Designing a minibinder for a PemK/MazF family toxin

The starting design is a 64-residue minibinder that lays two helices against a type II toxin-antitoxin system PemK/MazF family toxin from Eubacteriales. All structures and binding effects described here come from computation, not experiment.

Target sequence: MVGKVYLSVVEYYDSKTKTTRKKGRPVLVVAGPRNNDYTVLPISTIKRREHLDSDYDIPIETNIRAGLALSEECFIRTHKQTTVHMGALIKQKGDMKNDYPDLYLTALQKMEEFQRHIMDDAL

Starting binder: SDDDDVAYIKEALEAAIEKYEEVKERRARNGGSEDDEEDAEYMEYLKELIREFKEQLAEAEEDD

Folding the sequences together gives this model.
């Protein structure tokens, strides 16, 4: 699973229905398993430019996006790692580590850089 | 966007159905194993996903 792009089930609060709902979103798997959990980075289309992080949102080139069956312009959000259970990784969309190694390594480097900021803040 | 959400909902629904059938076939081959109770729980989770995604698709089509 590590290095691959999956369609993952994630939860969100739907203010219209006032309930917690589930949706599929693409994620890059970067670590695990640990007790059946994986660490992932979300892949998102970031509609509001004010939410774009110029340092940590990595654009996915058009040819790579097509090869991974991803939607329109999208970004790897390397500062928004989260944990998902293996059962939520319901469909493999591609293999970024092996097919697009430069992009994969860039994402890992930015994630590591962001972790340093977290440690600096916490110390 | 709404369009991206609908495409992923359809893909997620199809994936959940396919996974459900895969687990169902696994249980038919391996019934009574230690993994069978975990697979039963996973199938219930997948059934809930399928119900949820069908509901979301119906809502998205009404909003068009």
């Amino acid at each position: 699973m590590v290095g691959k792009v999956y369609l993952s089930v994630v939860e969100y609060y739907d203010s219209k229905t006032k309930t917690t709902r589930k949706k599929g979103r693409p994620v890059l798997v970067v670590a695990g398993p640990r007790n059946n959990d994986y660490t992932v980075l979300p892949i998102s289309t970031i509609k509001r430019r004010e939410h774009l992080d110029s340092d940590y949102d990595i654009p996915i080139e058009t040819n790579i996006r097509a090869g991974l069956a991803l939607s329109e312009e999208c970004f790897i959000r390397t500062h928004k790692q989260t944990t998902v259970h293996m059962g939520a990784l319901i469909k493999q969309k591609g293999d970024m580590k092996n097919d697009y190694p430069d992009l994969y390594l860039t994402a890992l480097q930015k994630m590591e850089e962001f972790q340093r900021h977290i440690m600096d803040d916490a110390l | 966007s709404d369009d991206d959400d609908v495409a992923y909902i359809k893909e997620a629904l199809e994936a959940a159905i396919e996974k459900y059938e895969e687990v169902k076939e696994r249980r038919a081959r391996n019934g009574g194993s230690e993994d069978d109770e975990e697979d039963a729980e996973y199938m219930e989770y997948l059934k809930e996903l399928i119900r949820e995604f069908k509901e979301q698709l119906a809502e998205a089509e009404e909003d068009d």

On binder helix 1, Y8 rests against target P26, E11 forms salt bridges with target K91 and K93, and A15 sits against target I90 and K91. On helix 2, Y42 hydrogen-bonds to the backbone of target G87, while L49, F53 and Q56 lie along a strand surface made of target V9 and R21 to K23. Binder E52 and E59 both pair with target R21.

Each variant is built on the running best and compared with it. Substitutions are always in the binder.

In helix 1, binder K19 grazes target I90, and in helix 2, F53 lies against target K22 and K23. Is K19->Q/F53->M a neutral change as far as binding goes?

Prediction: No, it is very detrimental, and the binder can no longer be placed with confidence. Losing the aromatic ring may matter, but the two substitutions cannot be separated.

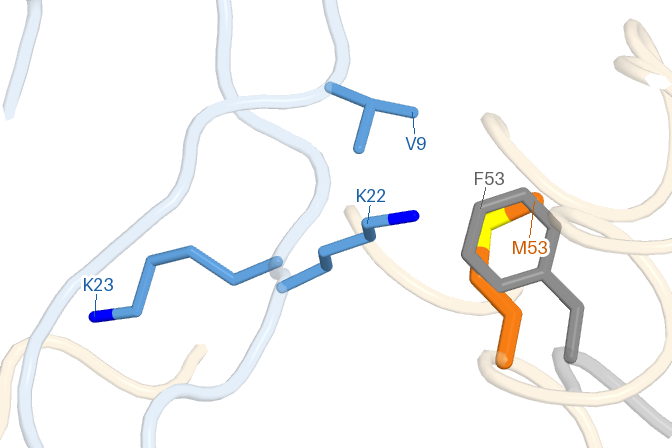
F53->M near target V9, K22 and K23, with the old side chain gray, the new one orange and target residues blue. These views use one predicted model apiece and draw its polar contacts as dashes; a bond that most other predictions lack is treated as absent in the text.

Binder K19 has only its light contact with target I90. Hypothetically, would K19->R make binding worse or better?

Prediction: Better, and this becomes the running best. Arginine packs against target I90 and hydrogen-bonds to the backbone of L89 and I90, which its long reach and guanidinium group suit. These bonds may contribute, as may other shifts: binder Y8 meets target L7, and binder D4 leaves the like-charged target E72 for S71.

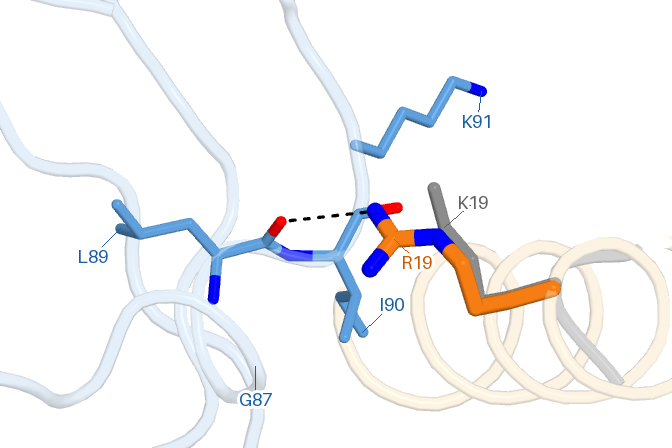
K19->R beside target L89 and I90.

Binder D4, early in helix 1, now rests on target S71. Is D4->E a gain-of-affinity substitution?

Prediction: No, affinity is about unchanged, so aspartate stays. Glutamate keeps the same charge and the same contact.

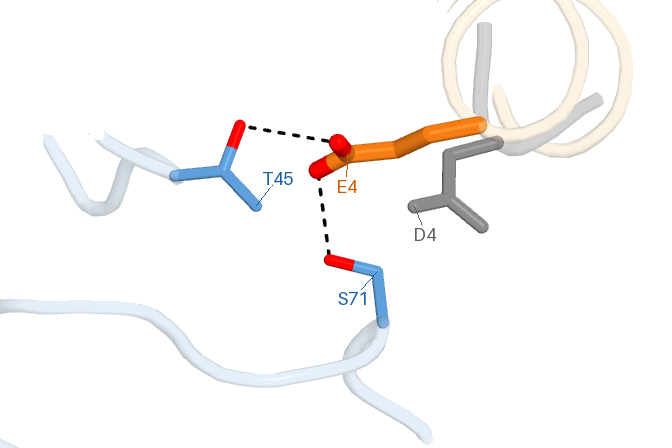
D4->E near target T45 and S71.

Binder E11 touches target L7 and pairs with K91 and K93, while binder F53 leans on target K23. Is E11->G/F53->S neutral for binding?

Prediction: No, it is highly detrimental, leaving no reliable pose. Both helices give up contacting side chains, and glycine tends to destabilize helices, so either substitution could be responsible.

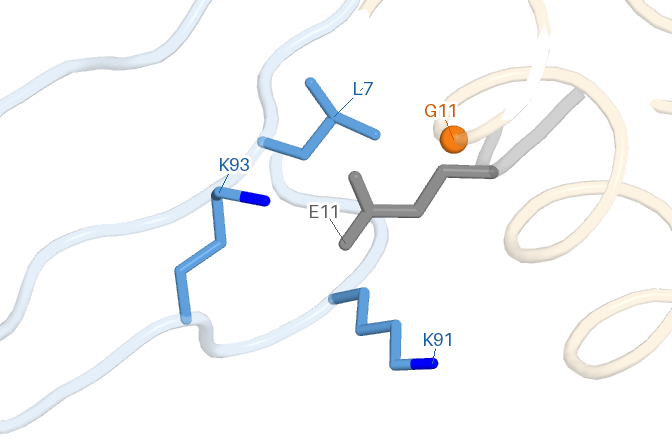
E11->G near target L7, K91 and K93.

Binder E55, in helix 2, only brushes target R21. Would E55->D make binding worse or better?

Prediction: Neither, and it is not kept. Aspartate makes the same marginal contact, suggesting that the length of this acid matters little.

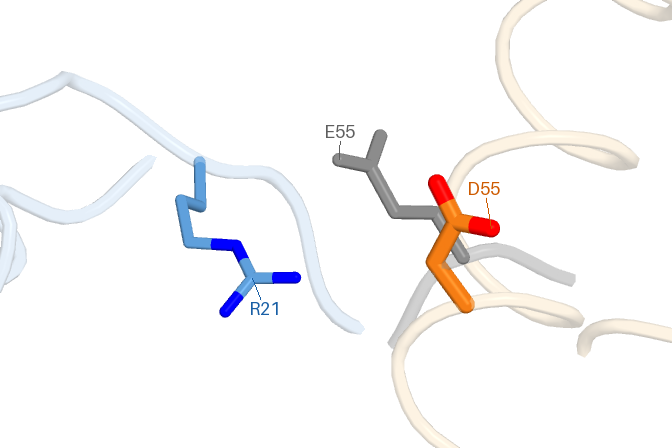
E55->D near target R21.

Binder A15 sets its methyl group against target I90 and K91. Is A15->Y a gain-of-affinity substitution?

Prediction: No, affinity falls sharply and the pose becomes uncertain. The helix probably lies too close to the target here to admit a ring.

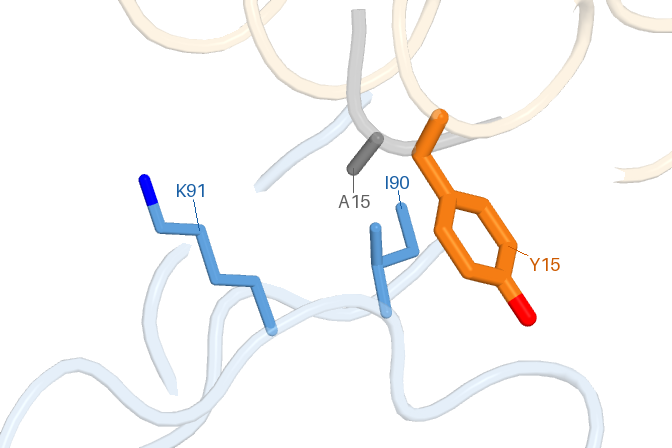
A15->Y beside target I90 and K91.

One of those neighbors of binder A15, target K91, is positively charged. Is A15->D a neutral change?

Prediction: No, it is very detrimental, with no dependable placement. Despite the nearby lysine, aspartate likely crowds the site and buries a charge against target I90.

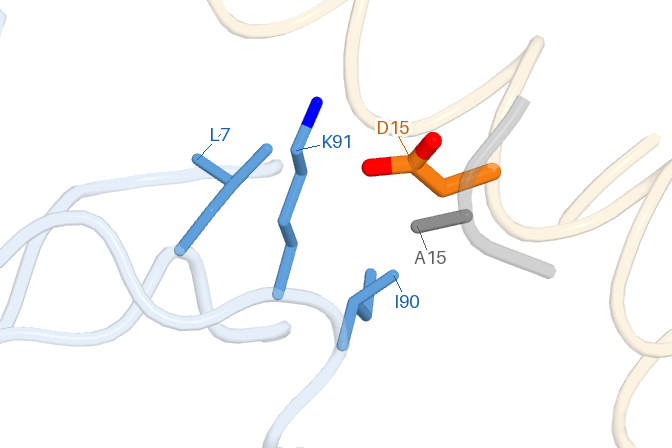
A15->D near target L7, I90 and K91.

Binder R19 bonds to the backbone of target L89 and I90, and Y45 in helix 2 skims target V9, G87 and A88. Hypothetically, would R19->A/Y45->N weaken binding or strengthen it?

Prediction: It would weaken greatly, with no convincing pose. Shortening both side chains may uncover too much of this patch, though neither can be blamed individually.

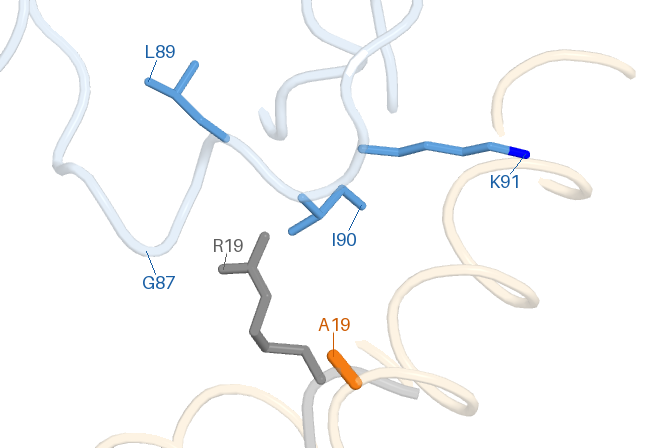
R19->A near target L89 and I90.

Binder R19 still holds that backbone, while D63, at the end of helix 2, hardly reaches target K16. Does R19->Q/D63->Y gain affinity?

Prediction: No, affinity is about the same, and the pair is set aside. Tyrosine remains peripheral, glutamine only grazes target I90, and binder D4 leaves target S71. Arginine's hydrogen bonds thus appear dispensable in this combination.

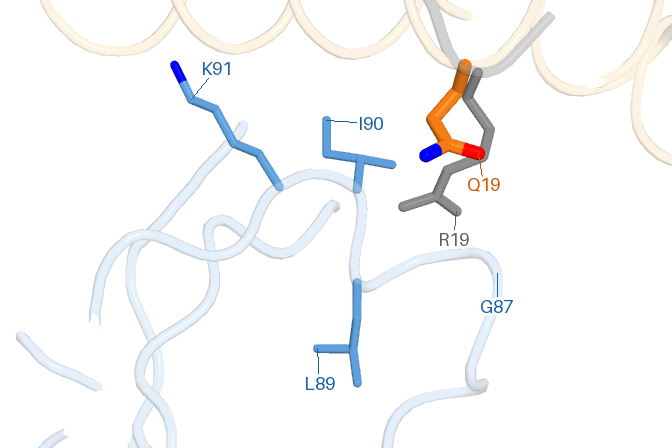
R19->Q near target L89 and I90.

Binder Y8 contacts target L7 and P26 and hydrogen-bonds to the backbone of S71. Binder E34, in the loop between the helices, has no lasting target contact. Is Y8->N/E34->P neutral for binding?

Prediction: No, it is beneficial, and both substitutions join the running best. Neither new residue holds a steady contact, and binder D4 moves from target S71 back toward E72, so the contacts do not explain the gain. Proline might stiffen the loop, but its effect is not isolated.

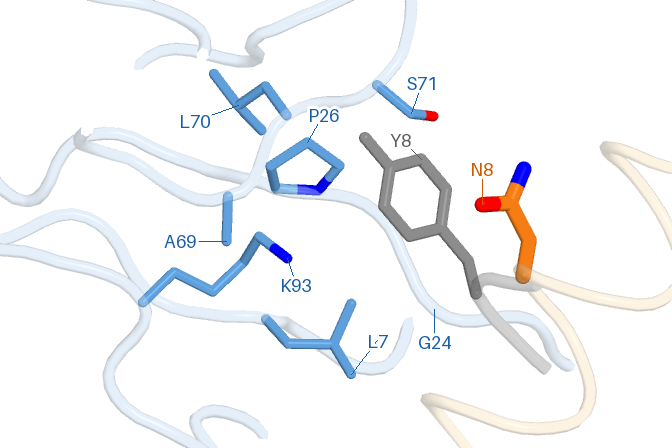
Y8->N near target L7, P26 and S71.

Binder Y42 rests on target G87 and hydrogen-bonds to its backbone, and binder F53 lies against target K23. Would Y42->F/F53->W make this binder worse or better?

Prediction: Worse. Tryptophan spreads across target V9, K22, K23 and I90 and bonds to the K22 backbone, while binder D4 pairs with target K23. However, F42 loses the G87 hydrogen bond, and binder E11 slips off target L7. The missing hydroxyl or the bulkier ring may outweigh the added contacts.

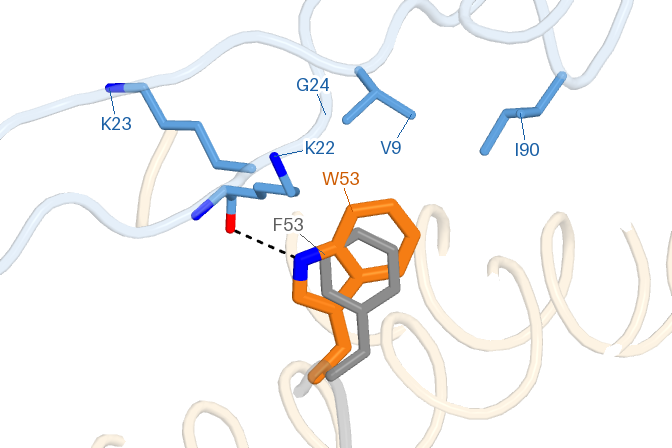
F53->W near target V9, K22, K23 and I90.

Binder Y42 has its bond to target G87, and E59, late in helix 2, has a salt bridge to target R21. Does Y42->F/E59->G improve affinity?

Prediction: No, it greatly reduces affinity, and no trustworthy pose emerges. The pair removes polar anchors from opposite ends of helix 2, and either loss may be the cause.

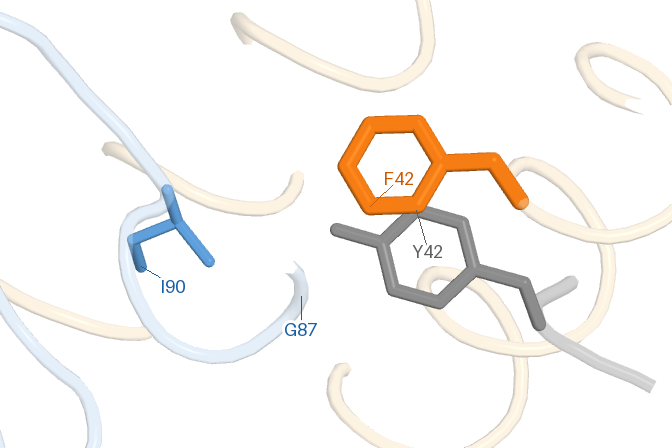
Y42->F near target G87 and I90.

Binder A15 sits against target I90 and K91, while Q56 in helix 2 touches target R21 and bonds to the K22 backbone. Is A15->L/Q56->M a neutral change?

Prediction: No, it is strongly detrimental, and the binder's position is unresolved. Leucine fits the idea of crowding at position 15, but methionine also gives up glutamine's hydrogen-bonding amide.

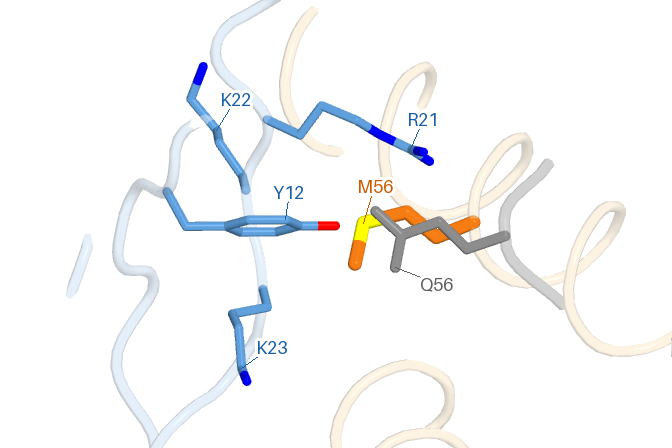
Q56->M near target R21, K22 and K23.

Binder L49, midway along helix 2, nestles against target V9 and K22. Hypothetically, would L49->E make binding worse or better?

Prediction: Much worse, with no credible pose. Leucine probably suits the valine and the hydrocarbon stem of the lysine, where a carboxylate would be costly to bury.

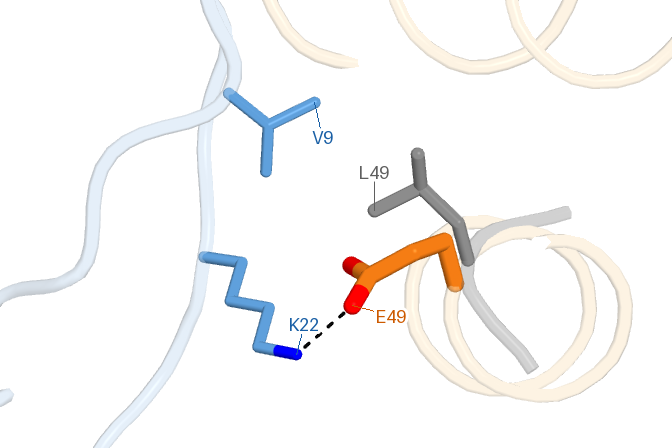
L49->E beside target V9 and K22.

Binder A12, in helix 1, lightly touches target L7, G24 and I90, and binder E59 pairs with target R21. Does A12->G/E59->L gain affinity?

Prediction: No, affinity drops steeply. Glycine still skims target L7 and I90, but leucine makes no steady contact. The lost salt bridge, a more flexible helix 1, or both could account for this.

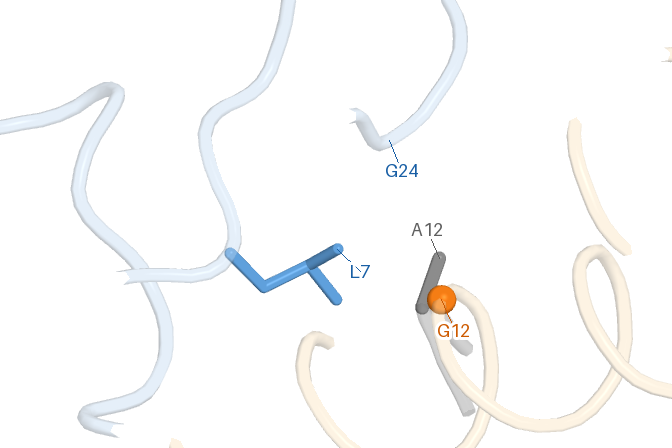
A12->G near target L7 and G24.

Binder D4 lies near the like-charged target E72, and binder Y45 just reaches target V9, K22, G87 and A88. Is D4->Q/Y45->W neutral for binding?

Prediction: No, it is beneficial, and this is the new running best. Glutamine hydrogen-bonds to target S71 and rests against E72, while tryptophan settles onto target V9. Relief of charge repulsion and firmer hydrophobic packing are both plausible, and their shares are unknown.

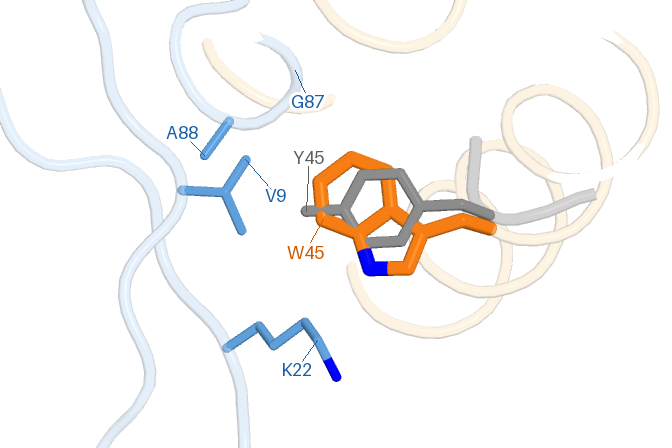
Y45->W near target V9, K22, G87 and A88.

Binder I9, in helix 1, makes no sustained contact with the target. Would I9->L make binding worse or better?

Prediction: Much worse. Leucine also stays off the target, and binder S1, F53 and Q56 even gain contacts with target E72, K22 and R21, respectively. The interface offers no explanation, though packing within the binder may be disturbed.

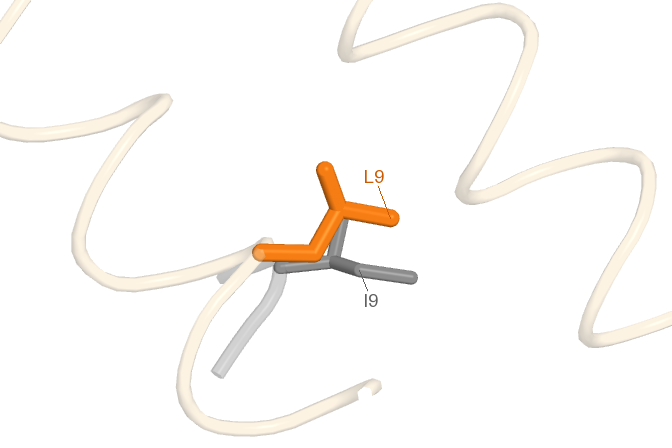
I9->L, with no target residue close enough to draw.

Binder G31 in the loop and E44 in helix 2 both lack steady target contacts. Does G31->P/E44->R raise affinity?

Prediction: No, it is essentially unchanged, and neither substitution is kept. Both new residues stay clear of the target, which probably explains the tolerance.

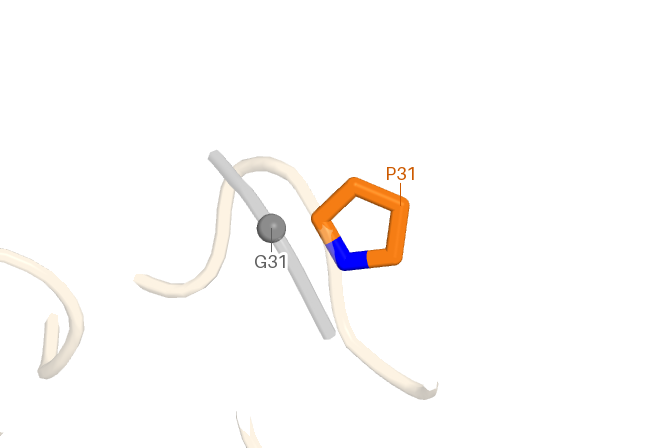
G31->P, with no target residue near enough to show.

Binder R19 packs against target I90 and bonds to the backbone of L89 and I90. Is R19->N a neutral change?

Prediction: No, it is very detrimental. Asparagine keeps the I90 hydrogen bond but loses the packing and the L89 bond, while binder E11, W45 and E55 gain contacts with target K91, G87 and R21, respectively. Since glutamine was tolerated alongside D63->Y with even less contact, asparagine's shorter reach or poorer fit to a helix may be the cause.

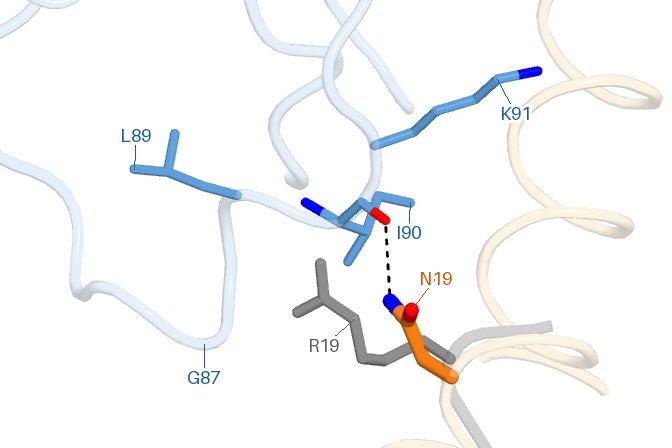
R19->N near target L89 and I90.

The best design overall carries D4->Q/Y8->N/K19->R/E34->P/Y45->W. It is predicted to bind far better than the starting design, with a confidently modelled interface.

Final binder: SDDQDVANIKEALEAAIERYEEVKERRARNGGSPDDEEDAEYMEWLKELIREFKEQLAEAEEDD

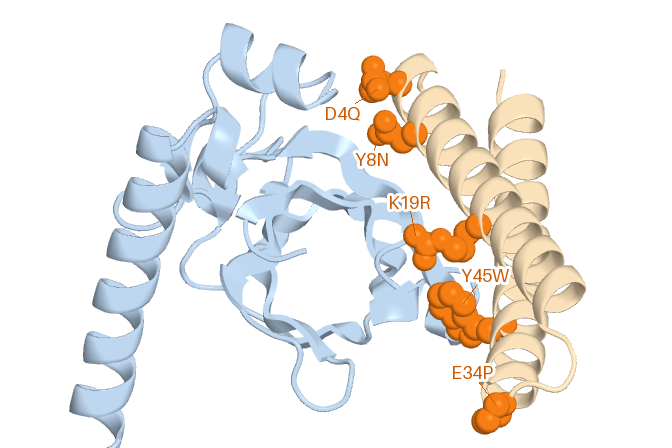
The final complex, with the target pale blue, the binder pale orange and side chains that differ from the start shown as orange spheres.

Against this target, the predictions favor small alanine at binder position 15, facing target I90 and K91, and hydrophobic leucine at 49, facing target V9 and K22. They favor a long polar side chain at 19, with arginine reaching the backbone of target L89 and I90. Neutral glutamine at 4, beside target S71 and E72, is favored together with tryptophan at 45 over target V9.

Evidence from paired substitutions, which is less direct, supports keeping binder Y42 bonded to target G87, F53 against target K23 and Q56 bonded to the target K22 backbone. It also supports acids at binder positions 11 and 59, facing target K93 and R21. Binder E52 pairs with target R21 too, but is untested.

The predictions argue against bulk or an acid at binder position 15, an acid at 49, asparagine at 19 and leucine at 9. They also caution against judging a design by added contacts, since several variants gain them and still have weaker predicted binding.